# Nanobody substitutions against glycine cleavage system H protein

The target is the glycine cleavage system H protein from Allokutzneria: MTQNHVPMELDYTYDHGWIAYESWPVTVGITPVATAFLGCVERVQLPRPGSYVTAGLSCGEFESRQLSRPLYAPVSGEVVEVNTDVLLNPWLVGRDPYQAGWLFKVRLTEWPEHALSPAEYSQLTEAEPEYDRGPVVGLPQ

The starting binder is a nanobody (VHH): QLQLVESGGGLVQAGGSMRLSCAASRNSDFKYVGWHRQAPGKQRELVAKIVGGTTSYADSVKGRFTISRDNTKNTVYLQMNSLKVEDTAVYYCAAFALDDDGFYWGQGTQVTVSS

Backbone model:
Amino acid sequence: MTQNHVPMELDYTYDHGWIAYESWPVTVGITPVATAFLGCVERVQLPRPGSYVTAGLSCGEFESRQLSRPLYAPVSGEVVEVNTDVLLNPWLVGRDPYQAGWLFKVRLTEWPEHALSPAEYSQLTEAEPEYDRGPVVGLPQ
Amino acid sequence: QLQLVESGGGLVQAGGSMRLSCAASRNSDFKYVGWHRQAPGKQRELVAKIVGGTTSYADSVKGRFTISRDNTKNTVYLQMNSLKVEDTAVYYCAAFALDDDGFYWGQGTQVTVSS
């Protein structure tokens, strides 16, 4: 099956981020669609705890053999924790993107009004197979 | 302090129906409301949510359960139809309001489905 499993408990962004609201502070990461495009992630730069991130703006970077791409924040707020396991083992981002590959935790300062439901994200990823070659991370299509 | 109080649980025969309610102690702009459940010996799982007016359901309950809200009563409902023994769990209401500093849980209400 070419369709990705899209966890119903998360919300998503057009730039292939995910948002977990069910704990405070909220947890964010990137989806298997983004990691499939990146290939094997070899280095990750994450925002520092205590810093502020703004939804849609670059707050870090992913590096693979194929390319280097900005990490765009899925939400706005204060970063309170980063996943040090991902910093030490960047491949976790691709291997387990919804669990061990989480990126950072944010105390929200505004609601992410542009977030997509699981159904909307699933439709986005199914409806755009020709865009898999060059998704614009952090920009809506 | 914001409080969420569930009600409507109890014992029901398989194939039956039940409606759960979750009342919030004050009027807040809840951007997220949801129902979770935890069966004995299992992890808590999301059952249904409303985020920004969009509903989402777990595959195991789709077509049988309906989440809704009544903003005039600050109440969220879970209508459960065609109940199965596998639906036996403690059901928890959850809500997120930015103005109330985050995510809140209710105390839970037991639903027991007998064969």

The site combines aromatic target residues (Y21, W24, W111) with acidic ones (E9, D11, E22, E110, E113), along with M8, L108 and P118. Numbering is sequential along each chain and follows no antibody scheme. All structures and binding effects here are computed, not measured.

## S56->I and F96->V

Predicted affinity is far lower than for the starting design. Binder F96 in CDR3 originally rests against target W24, L108 and W111, while S56 in CDR2 only grazes target M8 and P118. The variant cannot be placed reliably. Valine may be too small for the hydrophobic patch, but neither substitution is tested alone.

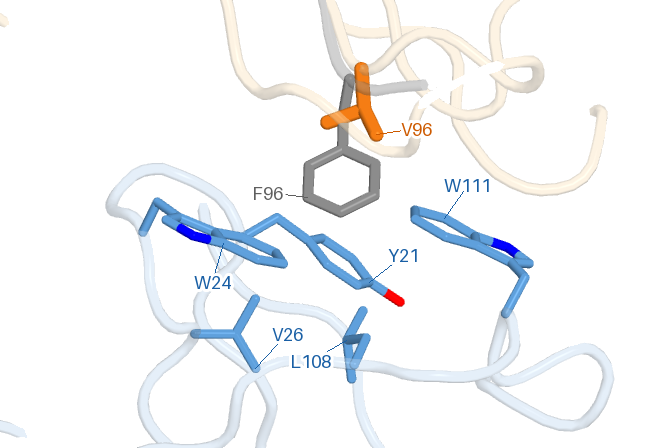
F96->V, with the variant laid onto the earlier design's pose, shows the old side chain in gray, the new one in orange, and target Y21, W24, V26, L108 and W111 in blue. Dashes in these pictures mark polar contacts in a single prediction; the discussion ignores those that don't recur across predictions.

## Y32->L and F103->L

This pair is computed to be highly unfavorable. Binder Y32 in CDR1 and F103 in CDR3 both lie against target Y21, and both reach target E22, Y32 through a hydrogen bond. No dependable complex emerges with the leucines, which suggests that hydrophobicity alone cannot replace at least one of these rings.

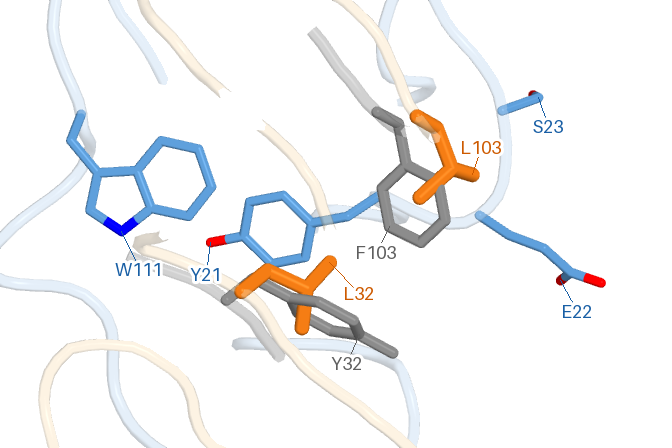
Y32->L and F103->L are shown beside target Y21, E22, S23 and W111.

## L98->F

The modelled interaction gets stronger, and F98 is carried forward. Leucine at this CDR3 position touches target L108 and E110, whereas phenylalanine here touches only E110. A broader ring might cover the glutamate's carbon chain better, but the contacts do not explain the gain.

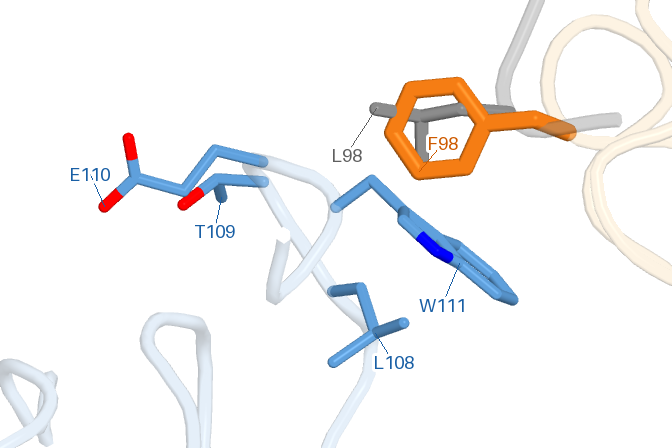
L98->F is shown with target L108, T109, E110 and W111.

## Y32->K and S56->K

Against the best design so far, the predicted effect is strongly negative. Lysine removes the ring of binder Y32 that meets target Y21 and the hydroxyl suited to bonding with target E22. It also puts a long, charged chain where S56 skims target M8, S117 and P118. The variant's placement is uncertain, so the blame cannot be divided, but an acidic site does not automatically favor added positive charge.

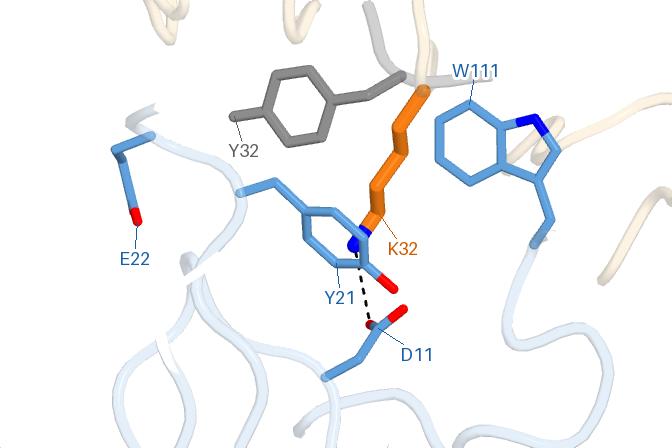
Y32->K appears among target D11, Y21, E22 and W111.

## V51->Y

Predicted affinity is much lower. Binder V51 in CDR2 sits against target Y21, and with tyrosine there is no trustworthy binding arrangement. The space that holds a compact valine probably cannot take a large ring.

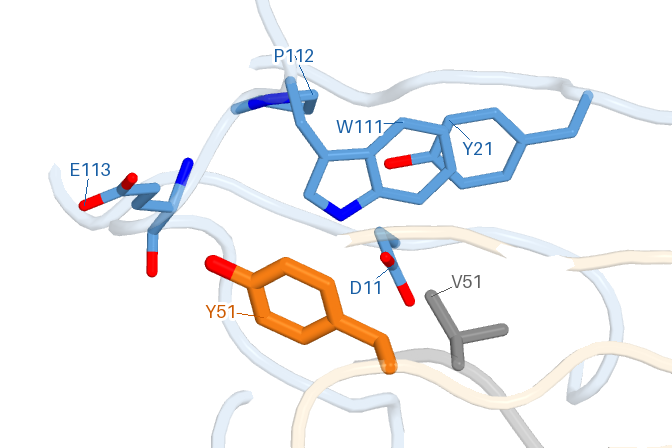
V51->Y is drawn with target D11, Y21, W111, P112 and E113.

## F96->Y and D101->N

Together these CDR3 substitutions are computed to be favorable, and both join the best design so far. Binder F96 contacts target W24 and W111, while Y96 keeps W111 and trades W24 for target Y21 and V26. Binder D101 simply leans on target W24, whereas N101 hydrogen-bonds to it through its own backbone and also bonds to the backbone of target L108. The new bonds, the shifted ring contacts and the removal of a negative charge near an acidic surface could each contribute.

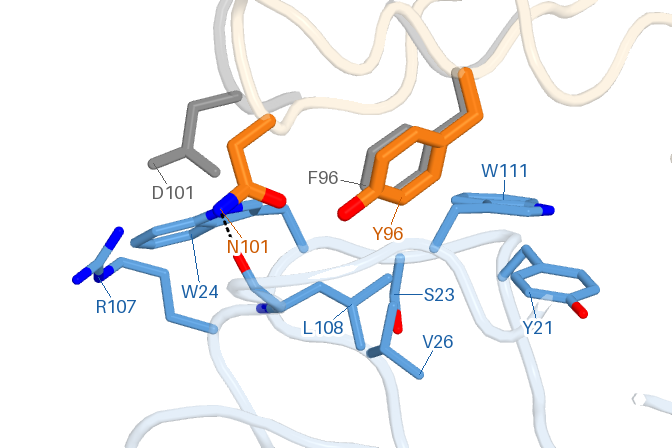
F96->Y and D101->N are shown with target Y21, W24, V26, L108 and W111.

## S56->R

The modelled interaction gets far weaker. Unlike the lightly touching serine, binder R56 forms a salt bridge with target D11 and lies against target S117 and P118. However, binder K49 loses its own salt bridge to D11 and its hydrogen bond to the target L10 backbone, though it gains one to the E9 backbone. Binder H36 also loses a hydrogen bond to target E22. Arginine appears to compete with K49 for the same acid, disrupting more than it adds.

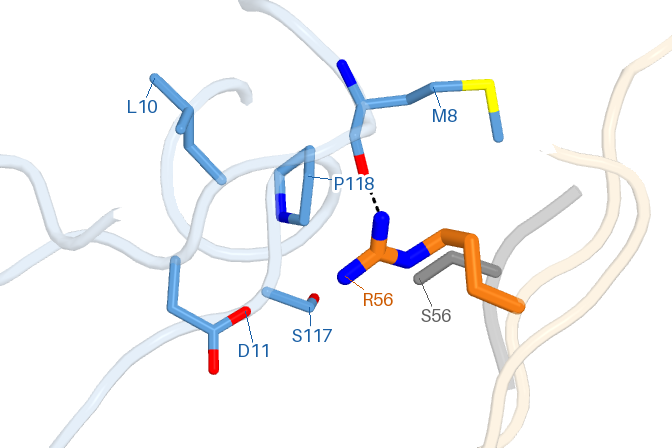
S56->R is seen beside target M8, L10, D11, S117 and P118.

## K31->I

This substitution has a large negative predicted effect. Binder K31 in CDR1 runs along target W111 and forms a salt bridge with target E113, a setting that suits lysine's long carbon chain and charged tip. The variant has no reliable pose, plausibly because short, branched isoleucine offers neither the reach nor the charge.

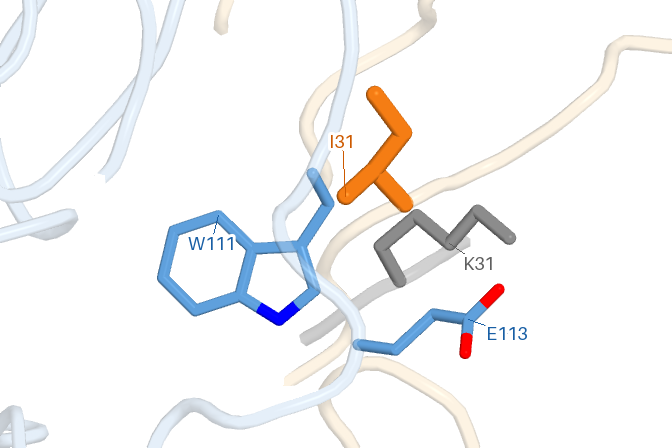
K31->I is shown next to target W111 and E113.

## Y96->R and F103->K

With these two, predicted affinity is far lower. Binder R96 gives up the tyrosine's packing against target Y21, V26 and W111, instead touching target W24 and hydrogen-bonding to the Y21 backbone. Binder K103 exchanges ring contacts with target Y21 and E22 for a salt bridge to E22, and binder F98 picks up target T109. The new contacts seem a poor trade for the aromatic packing.

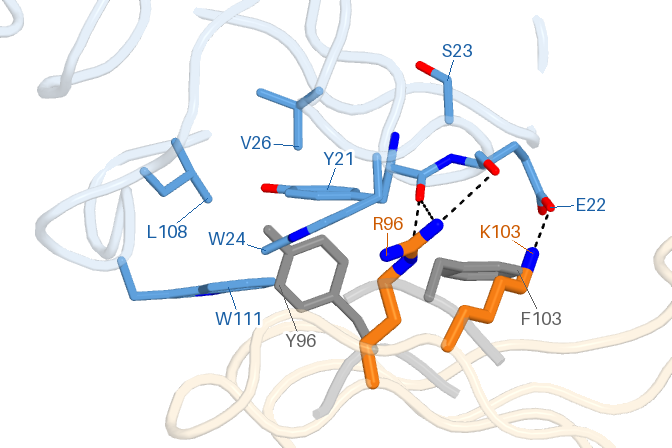
Y96->R and F103->K appear with target Y21, E22, W24, V26 and W111.

## G52->N and S56->T

The predicted effect is positive, and both CDR2 substitutions are kept. Binder G52 has no consistent partner, but N52 hydrogen-bonds to target W111 and the P112 backbone and rests against E113. Binder T56 turns a glancing contact with target P118 into a firmer one. Nearby, binder K49 gains a bond to the target E9 backbone, and binder A58 meets target M8. Both small enlargements may fill unused space, though their shares of the gain are unknown.

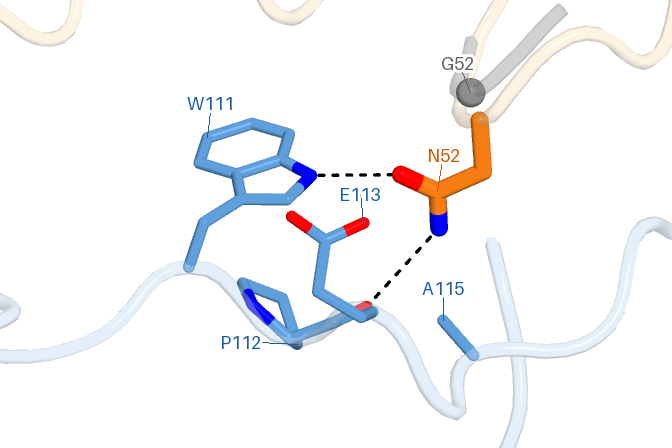
G52->N is drawn beside target W111, P112, E113 and A115.

## V51->K

Lysine here is computed to be very unfavorable. It replaces the binder valine that contacts target Y21, and the resulting complex is too uncertain to interpret. Together with the tyrosine result, this suggests that position 51 needs a compact nonpolar side chain.

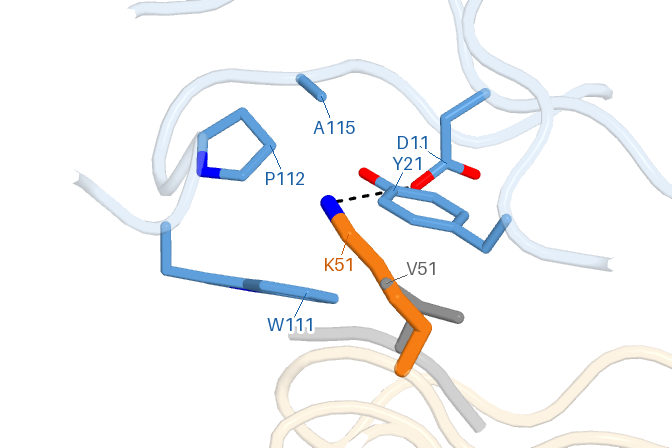
V51->K is shown among target D11, Y21, W111, P112 and A115.

## N52->Y and T54->D

The modelled interaction becomes much weaker than in the best design so far. Binder Y52 touches target W111 and E113 and hydrogen-bonds to E113, but lacks asparagine's bonds to W111 and P112. Binder T54 only brushes target S117 and E120, and D54 brings a like charge close to E120. Binder V51 gains contact with target W111, but the K31 salt bridge to target E113 and the T56 contact with target P118 disappear. Bulk at 52, repulsion at 54 or both could be responsible.

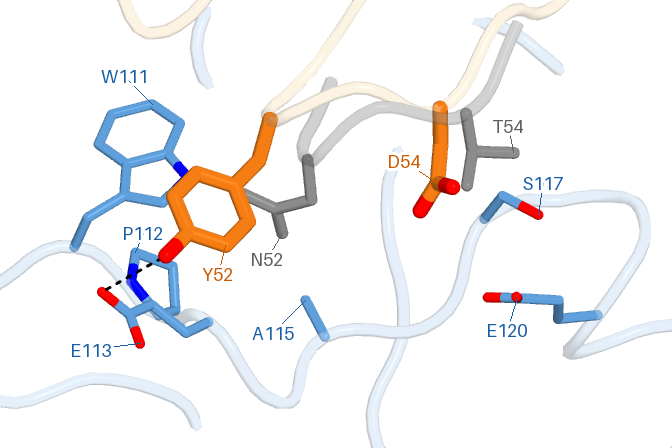
N52->Y and T54->D are seen with target W111, P112, E113, S117 and E120.

## F103->E

Predicted affinity is sharply lower. The binder's ring no longer covers target Y21 and E22, and the glutamate makes only faint contact with target E22, S23 and W24. Binder Y32 and Y96 gain contacts with target E22 and W24 respectively. Farther away, binder N52 loses its bonds to target W111 and P112 and swaps packing for a hydrogen bond at E113. Replacing a ring with an acid beside target E22 seems to unsettle the wider interface.

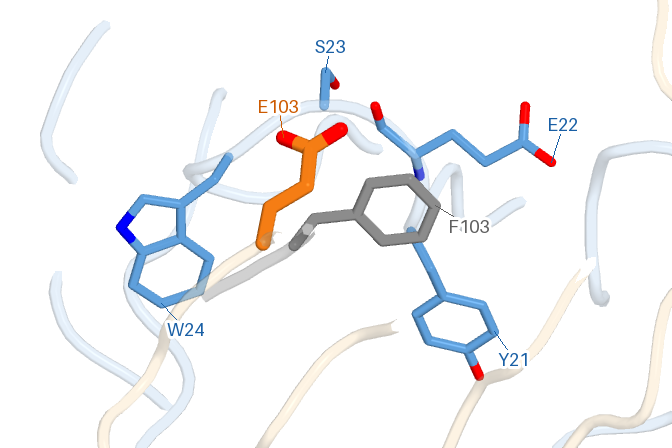
F103->E is shown beside target Y21, E22, S23 and W24.

## Y32->F and F103->Y

The predicted effect of this exchange is negative. Binder Y32 by now contacts only target Y21, and F32 touches both Y21 and E22. Binder Y103 keeps the same partners as phenylalanine. The only evident loss is the bond from binder K49 to the target E9 backbone, so the local contacts do not reveal which hydroxyl change matters.

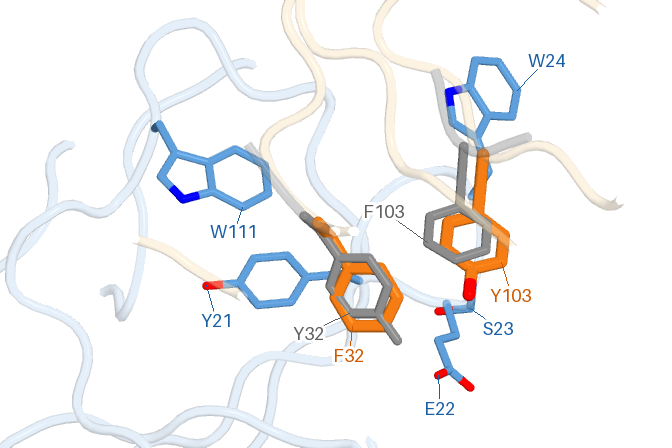
Y32->F and F103->Y are drawn with target Y21, E22, S23, W24 and W111.

## F103->M

The modelled interaction gets weaker. Binder M103 still meets target Y21 and E22, so no lost partner accounts for the result. A flexible methionine may simply fit this surface less well than a flat, rigid ring.

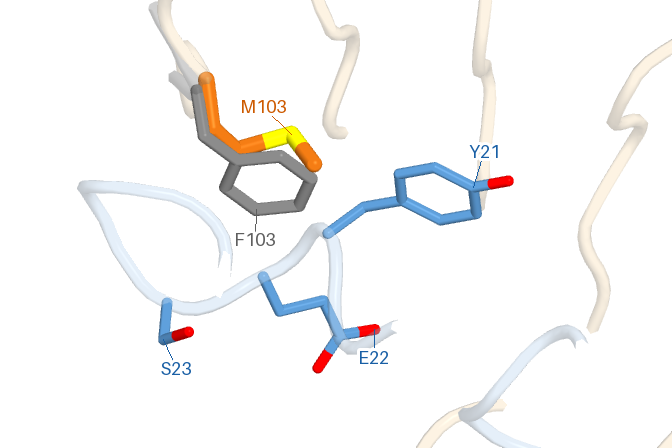
F103->M appears next to target Y21, E22 and S23.

## K31->F and F103->K

This variant is computed to be strongly unfavorable. It removes both the charge of binder K31 that pairs with target E113 and the ring of binder F103 that lies on target Y21 and E22. Its position on the target is unresolved. Either loss could matter, since single substitutions at each position also lower predicted affinity.

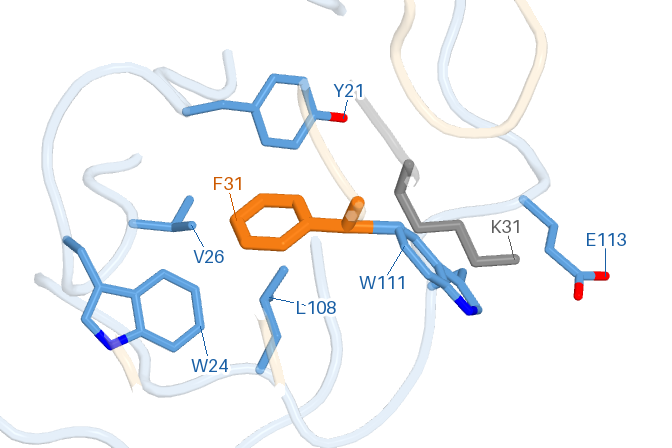
K31->F is shown with target Y21, W24, V26, L108, W111 and E113.

## The resulting design and what the target favors

The best design overall carries G52->N, S56->T, F96->Y, L98->F and D101->N. Its predicted affinity is far higher than that of the starting design, and its interface is modelled with confidence.

Its sequence is: QLQLVESGGGLVQAGGSMRLSCAASRNSDFKYVGWHRQAPGKQRELVAKIVNGTTTYADSVKGRFTISRDNTKNTVYLQMNSLKVEDTAVYYCAAYAFDDNGFYWGQGTQVTVSS

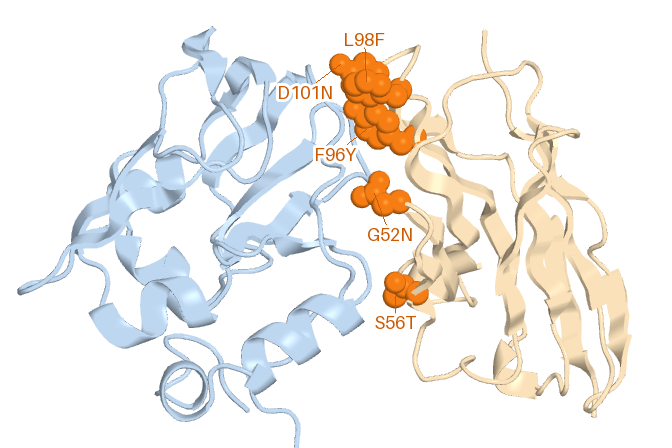
The whole final complex shows the target in pale blue, the binder in pale orange, and the side chains that differ from the start as orange spheres.

The predictions favor aromatic binder residues over the target's hydrophobic surface: Y32 and F103 at target Y21, Y96 among target Y21, V26 and W111, and F98, which in the final complex reaches target L108, E110 and W111. At binder position 51, compact valine is preferred to tyrosine or lysine.

Around these, they favor precisely placed polar groups. Binder K31 pairs with target E113, binder K49 holds target D11 and the backbone from M8 to L10, and framework H36 bonds to target E22. Asparagines at binder positions 52 and 101 reach the target backbone, and a small threonine at 56 fits against target P118, although each arrives as part of a pair.

The predictions disfavor replacing the rings with aliphatic or charged side chains, removing the lysine at 31, and placing acids near target E22 or, less certainly, E120. Although the site is acidic, every variant that adds a lysine or arginine has much lower predicted affinity, even when it forms a new salt bridge.